User: The target is a CBM-cenC domain-containing protein from Pseudomonas, with this sequence: MSSAKSTGVDKFDHYTDFKGGHTNGWDLVKNASVIEGEKDNYYCELTAVDGFPRLANENLPFGVGKSYEISILARGSSTTYGGAHLAVIVYGAVMEGNDTFKVTSHWETYKFSFTFTGEGWSTGAIWISQALIDFGDSVVDVDNIHIQEI

The starting design is a 73-residue minibinder: MKVLKNKDGEILIVSYYNKKGEVKNAFDNAVGPDGKFEPDHVEDITKEELEEAIEEVEDEKYKEELKKVLEKI

Predicted structure:
């Protein structure tokens, strides 16, 4: 018999589409703004104009030894030939795959996996940002940030 | 290459080009939110400046991570 006692903790699943200007636990720490685009499409825009942009969630209830996949819909622009880069910084974790991506002007999904070790961190902490090498006119837009236990 | 530093001048993130020309980050995965972690500014450094800064890093795992950056540049 399935009961409230047998419901256990569901696998972690956290999704953010910024709809209605809501950030679903992400903090707009620096050079990060929720933008209402056409047709009520919302996204977060990161800019490097005055330094390192930071969209952050440092209270993600990850479990030690559990693995997660993060996927992010992103696009970007830059007037310099270096381009724009989505950078994802996951603390307390061991990465599998690449966490820094050169984006295009088109919305594309970027993803990688990680295992939370809890080293130095009692909760999960993720910064979504740009590479420091990006020039000051670089822009990265992000949407559909999806973190799933795998 | 560029580094993100806190107010005390400690390196939090190194952003560099690897030998394939790809942008990569290296950071102290274990540094917690104890106030020393807060970013202050970005600055340019040379490979030689990174070599010098590595010697002052207290966390052995992070020091080793940064040494790996020197091999990838």
């Amino acid at each position: 018999m399935s009961s409230a006692k047998s419901t256990g903790v569901d696998k972690f699943d956290h999704y953010t589409d910024f709809k209605g200007g809501h950030t679903n636990g992400w903090d707009l720490v620096k050079n990060a703004s929720v933008i209402e685009g056409e047709k009520d499409n919302y996204y977060c825009e990161l800019t490097a104009v005055d330094g390192f942009p930071r969209l952050a969630n440092e209270n993600l209830p990850f479990g030690v030894g559990k693995s997660y996949e993060i996927s992010i819909l992103a696009r970007g622009s830059s007037t310099t030939y270096g381009g724009a880069h989505l950078a994802v910084i996951v603390y307390g974790a061991v990465m599998e795959g690449n966490d820094t991506f050169k984006v295009t002007s088109h919305w594309e999904t970027y993803k990688f996996s990680f295992t939370f070790t809890g080293e130095g961190w009692s909760t999960g902490a993720i910064w979504i940002s740009q590479a420091l090498i990006d020039f000051g006119d670089s822009v990265v837009d992000v949407d559909n940030i999806h973190i799933q236990e795998i | 290459m560029k580094v993100l530093k806190n107010k005390d001048g400690e390196i939090l993130i190194v952003s560099y080009y690897n030998k394939k020309g790809e942008v990569k980050n290296a950071f102290d995965n274990a540094v917690g939110p104890d106030g020393k972690f807060e970013p202050d500014h970005v600055e340019d450094i040379t490979k030689e400046e990174l070599e010098e800064a590595i010697e002052e890093v207290e966390d052995e795992k992070y020091k080793e991570e940064l040494k790996k950056v020197l091999e990838k540049i």

Where do the two meet?

Advisor: All structures and outcomes here are computed predictions, not laboratory measurements. The binder's strands cover a largely hydrophobic patch: K2, L4, I13, S15 and Y17 lie against target F52, I89, L132 and I133, while binder F27 rests on target I89 and Y91. In the following binder loop, N29 hydrogen-bonds to target G92, A93 and W121. Binder E38 and K61 form salt bridges with target R54 and E119, respectively.

User: With that binder as the parent sequence, what do the mutations L4Y and Y16L do?

Advisor: They are predicted to diminish binding sharply. Binder L4 sits against target F52 and L132, whereas Y16 only grazes target I133. The mutant has no reliable placement. Tyrosine may be too bulky at position 4, but the two effects cannot be separated.

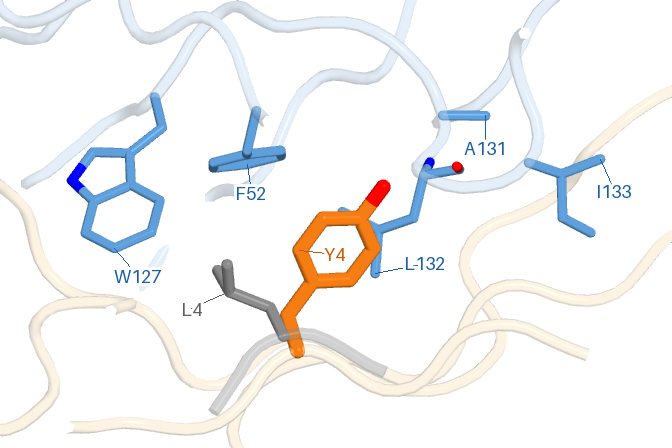
L4Y overlaid on the parent's pose, with the old side chain gray, the new one orange, and target F52, W127, L132 and I133 blue. In every panel, a dashed line is a polar contact in that particular model; the discussion ignores those that don't recur across predictions.

User: What about L4I alone?

Advisor: This is also predicted to diminish binding greatly, leaving no dependable pose. Isoleucine is about as hydrophobic as leucine but branches nearer the backbone, which suggests that the fit against target F52 and L132 depends on shape.

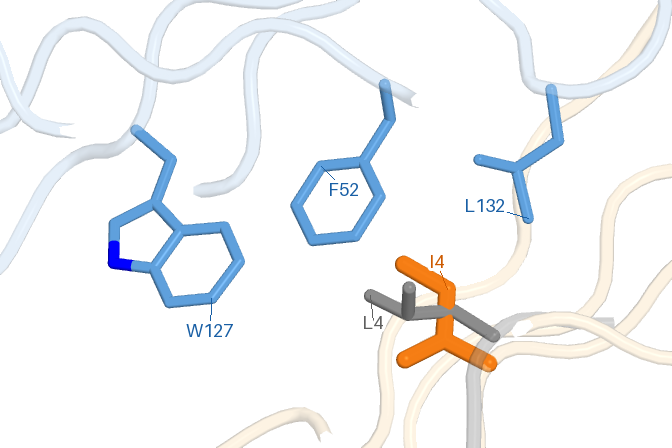
L4I beside target F52, W127 and L132.

User: And V3G with I13Y?

Advisor: The pair is predicted to diminish binding severely. Binder I13 nestles among target F52, I89 and L132, while V3 hardly reaches the target. The mutant's contacts are uncertain, but tyrosine could crowd the patch and glycine could loosen the first strand.

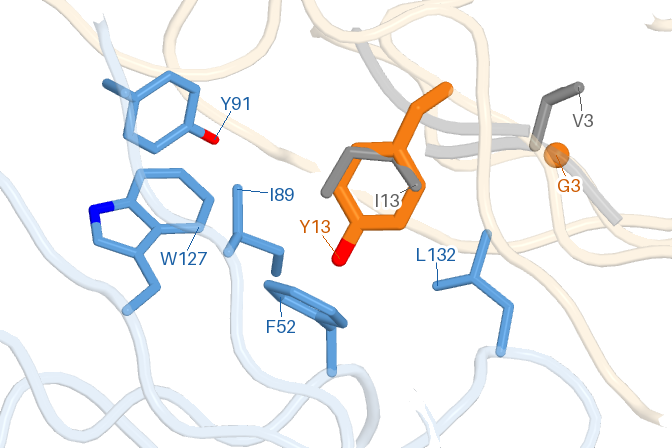
I13Y and V3G with target F52, I89, Y91 and L132.

User: How do I13L, F27P and N29W fare?

Advisor: They are predicted to diminish binding substantially, and no clear docking emerges. Packing on target I89 and Y91 and the hydrogen-bonding side chain at binder position 29 all change at once. Proline generally suits strands poorly, though no single mutation can be blamed.

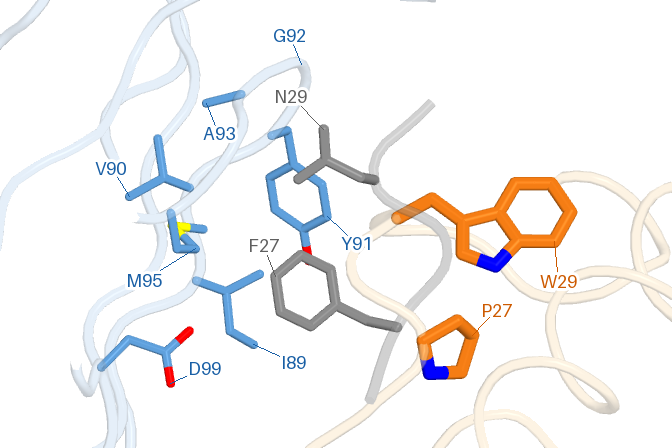
N29W and F27P near target I89, Y91, G92 and A93.

User: What happens with S15P, Y16F and D28G?

Advisor: This mutant is predicted to diminish binding steeply and cannot be placed reliably. Binder S15 lies against target L132 and I133, while the other two positions are peripheral. Proline lacks a backbone NH, so it may disrupt the second strand.

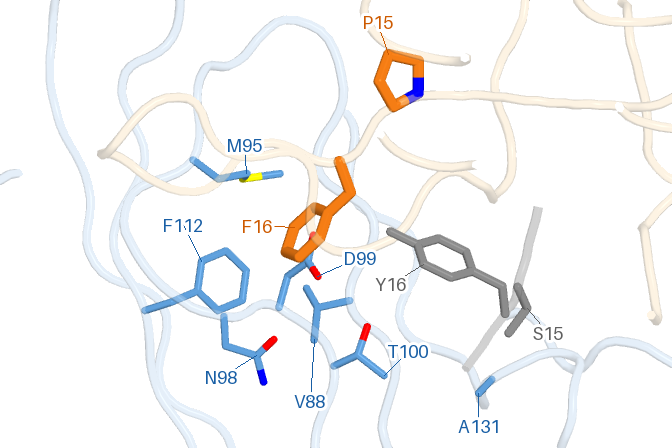
S15P and Y16F overlaid on the parent's pose, with target M95, N98, D99 and T100.

User: And N29I, A30M and E38R?

Advisor: Together they are predicted to diminish binding greatly, with no trustworthy pose. Isoleucine cannot make the side-chain hydrogen bond to target A93, methionine adds bulk beside target E119, and arginine puts a positive charge opposite target R54. Any of these could contribute.

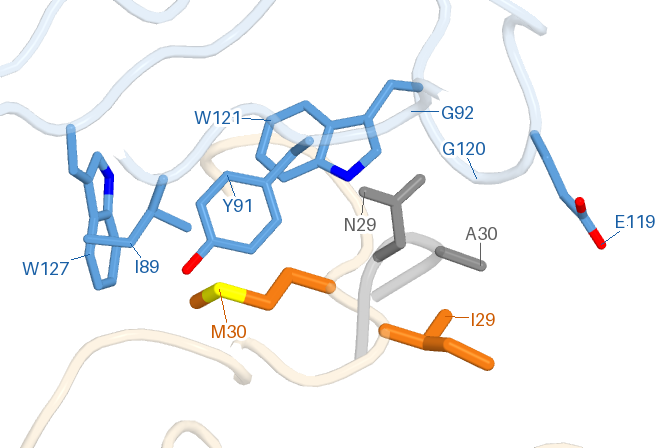
N29I and A30M overlaid on the parent's pose, with target Y91, G92, E119 and W121.

User: What does N29P do by itself?

Advisor: It is predicted to diminish binding. The hydrogen bonds to target G92, A93 and W121 disappear, as does the packing on Y91, and proline merely brushes W121. Having no hydrogen-bond donor probably makes it a poor partner for this stretch of target backbone.

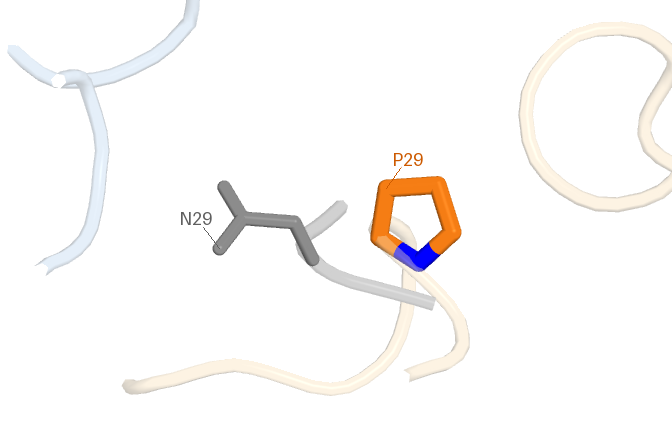
N29P, with the parent binder overlaid on the mutant's pose.

User: How about K2H with L4I?

Advisor: The combination is predicted to diminish binding sharply, and its placement is unresolved. Binder K2 normally lies along target L132 and I133. Since L4I alone has a similar outcome, this says little about histidine.

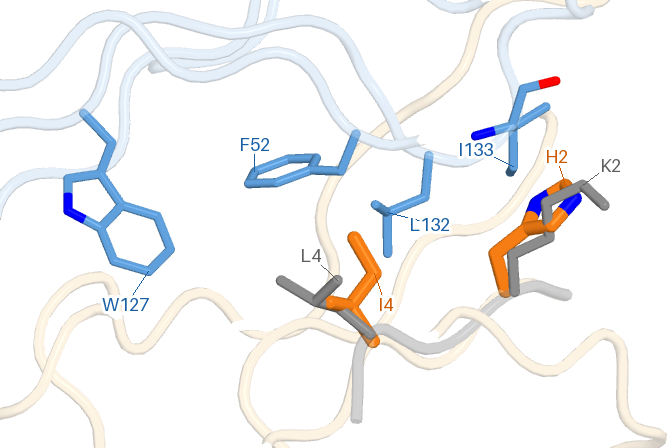
K2H and L4I overlaid on the parent's pose, with target F52, L132 and I133.

User: What about F37M?

Advisor: F37M is predicted to boost binding. Phenylalanine only skims target W127, whereas methionine settles against target Y91, W121 and W127. Its flexible chain probably fits among these rings more easily than a rigid ring can. This mutant becomes the parent sequence.

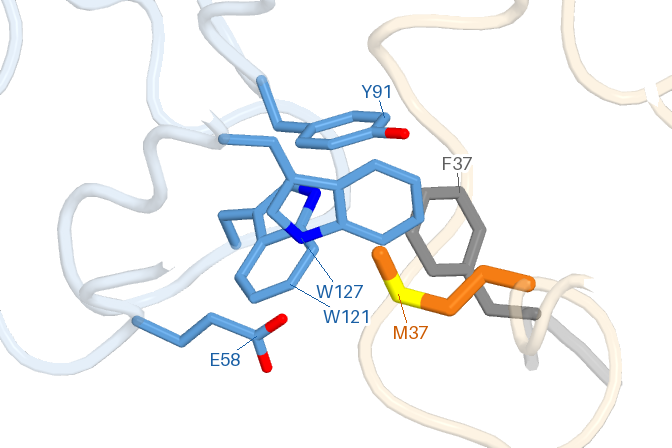
F37M with target E58, Y91, W121 and W127.

User: What do P33R and P39K do to that parent?

Advisor: They are predicted to diminish binding greatly. Binder P33 rests on target W121, and P39 on target F52, R54 and W127, but neither replacement holds a lasting contact. Binder S15 and N29 gain hydrogen bonds, while V31 loses one and I13 and M37 lose some packing. The prolines may both shape the loop and supply compact nonpolar surfaces.

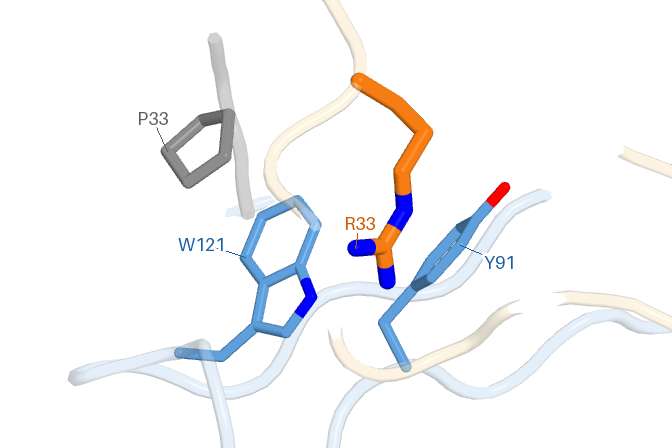
P33R near target Y91 and W121, with the parent binder overlaid on the mutant's pose.

User: And V23I with E38R?

Advisor: These are predicted to diminish binding severely, leaving the pose uncertain. In the parent, binder V23 touches target H85 and T100, and E38 pairs with target R54. Charge repulsion would fit both mutants containing E38R, although neither isolates it.

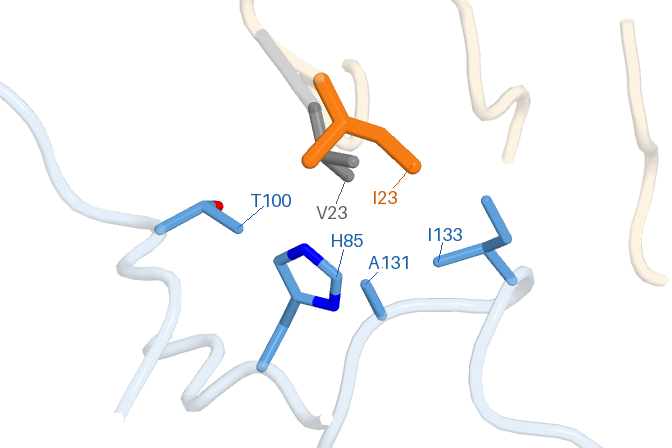
V23I beside target H85, T100, A131 and I133.

User: How do L4D, N25Q and P33D turn out?

Advisor: The trio is predicted to diminish binding substantially, with no convincing placement. Aspartates replace nonpolar contacts with target F52, L132 and W121, where burying charge is probably costly. Binder N25 scarcely reaches target A87 and T100, and glutamine's effect there is unclear.

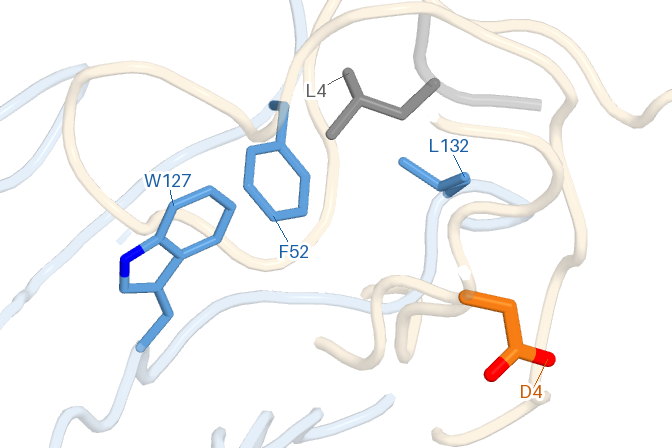
L4D overlaid on the parent's pose, with target F52, W127 and L132.

User: What about N25T and N29Q?

Advisor: They are predicted to boost binding. Binder T25 turns a marginal contact into a hydrogen bond with target T100. Q29 keeps the backbone pairing with target G92, packs against A93 instead of Y91, and hydrogen-bonds through its side chain to the backbone of V90, G92 and A93. Its extra methylene may give the amide the reach it needs. Elsewhere, binder I13 gains contact with target W127, and S15 bonds to the backbone of target L132. Either mutation could be responsible, and both join the parent sequence.

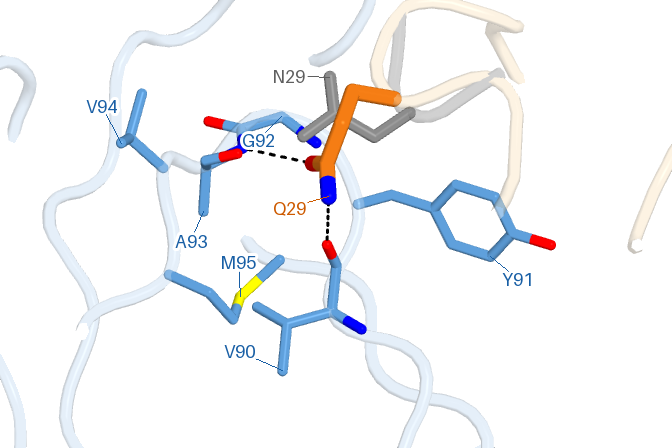
N29Q with target V90, Y91, G92 and A93.

User: And K2L, I13M and F27I?

Advisor: This set is predicted to diminish binding sharply. Binder L2 keeps the contacts lysine makes, but position 13 loses target W127, position 27 loses target V90, and binder P39 leaves target R54. These modest changes do not fully explain so large a drop.

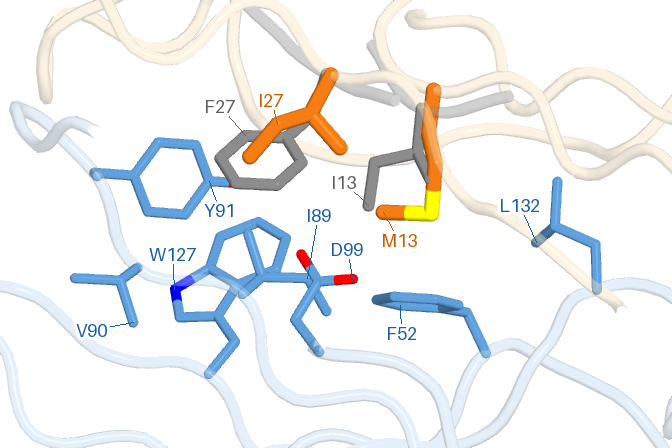
I13M and F27I with target F52, I89, V90, Y91 and W127.

User: What comes of F27W, D28H and M37H?

Advisor: These mutations are predicted to boost binding. Binder W27 retains target I89, V90 and Y91, extends to M95 and D99, and hydrogen-bonds to the V90 backbone. Binder H37 gives up target Y91 but stays against W121 and W127 and bonds to E58. Position 28 remains marginal, while binder S15 and Q29 gain hydrogen bonds to target I133 and W121, respectively. Rings that both pack and hydrogen-bond may suit this surface, though no mutation is isolated. All three enter the parent sequence.

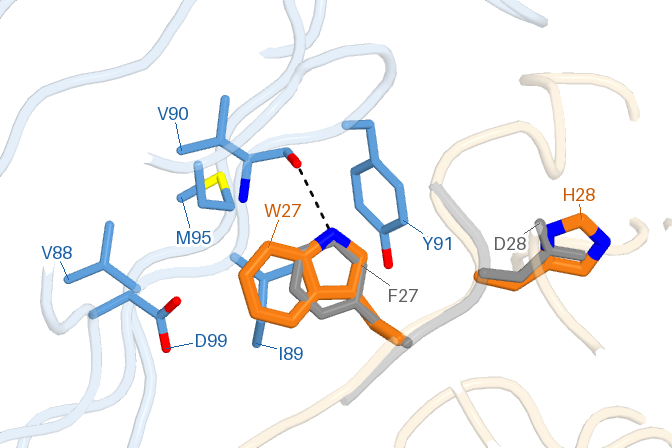
F27W and D28H with target I89, V90, Y91, M95 and D99.

User: How about Q29G, P33K and K61E?

Advisor: They are predicted to diminish binding greatly. Binder G29 keeps only its backbone bond to target W121, and E61 loses the salt bridge to target E119. Binder K33 still touches target W121 and adds a bond to the G120 backbone. Binder V23 and V31 also gain contacts, while I13 and S15 lose some, and the losses apparently dominate.

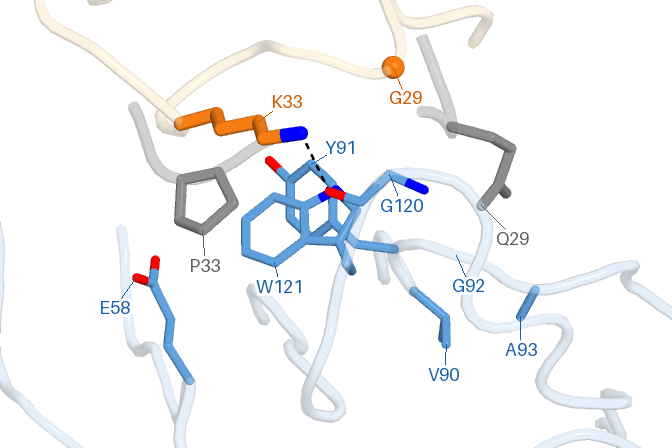
Q29G and P33K with target V90, G92, A93, G120 and W121.

User: And Y16A with P33L?

Advisor: The pair is predicted to diminish binding steeply, and no dependable pose results. Leucine may not reproduce the loop shape that holds binder P33 on target W121. Binder Y16 hardly meets the target, but it could support the binder's own fold.

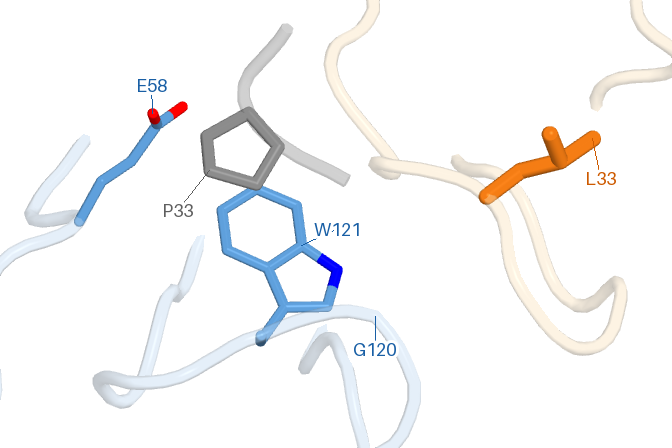
P33L overlaid on the parent's pose, with target E58, G120 and W121.

User: What does Q29Y do alone?

Advisor: It is predicted to diminish binding severely. Tyrosine preserves the backbone pairing with target G92 and reaches E119, but loses the side-chain bonds to V90, G92 and A93, the packing on Y91 and A93, and the bond to W121. This suggests that a slender amide fits here much better than a bulky ring.

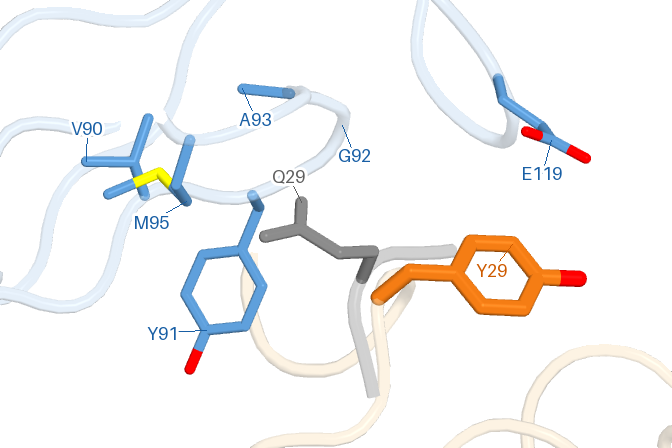
Q29Y with target V90, Y91, G92, A93 and E119.

User: What about K2E, Y17D and Q29E?

Advisor: Together they are predicted to diminish binding greatly, with no reliable docking. Binder positions 2 and 17 bring acids to the nonpolar surface of target L132 and I133. At position 29, glutamate has glutamine's shape but cannot donate side-chain hydrogen bonds to backbone carbonyls. Each change is a plausible cause.

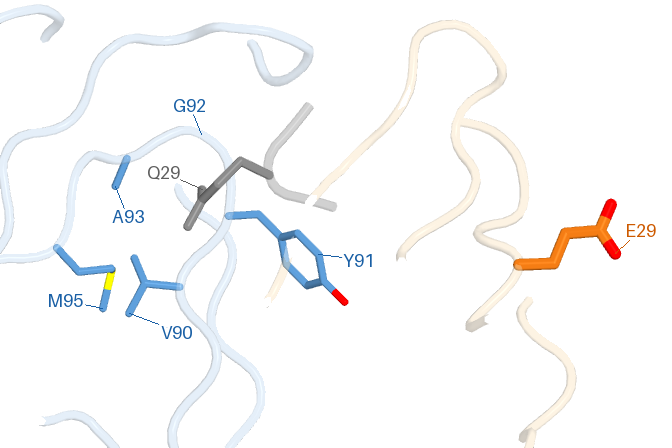
Q29E overlaid on the parent's pose, with target V90, Y91, G92 and A93.

User: Which design comes out best overall?

Advisor: The one carrying N25T, F27W, D28H, N29Q and F37H, the last by way of methionine. Relative to the start, this combination is predicted to boost binding greatly, and its interface is modelled with confidence.

Its sequence is: MKVLKNKDGEILIVSYYNKKGEVKTAWHQAVGPDGKHEPDHVEDITKEELEEAIEEVEDEKYKEELKKVLEKI

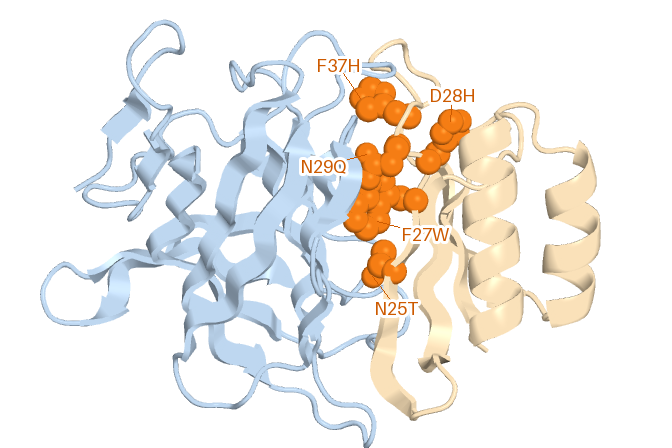
The whole final complex, with the target pale blue, the binder pale orange, and side chains that differ from the start as orange spheres.

User: So what does this target want from a binder?

Advisor: The predictions favor closely fitted aliphatic side chains on target F52, I89 and L132: leucine at binder position 4, where even isoleucine fares badly, and isoleucine at 13. Alongside them, binder K2, S15 and Y17 cover target I133.

They also favor hydrogen-bond donors facing the target backbone from V90 to A93, supplied by binder W27 and Q29, with T25 bonding to target T100. Against target W121 and W127, they favor prolines at binder positions 33 and 39 and methionine or histidine at 37. Binder E38 and K61 complement the charges of target R54 and E119.

The predictions argue against proline or tyrosine at position 29. Less certainly, because those mutations come in groups, they also argue against proline or glycine in the strands, acids on the hydrophobic patch, and reversing the charge in either salt bridge.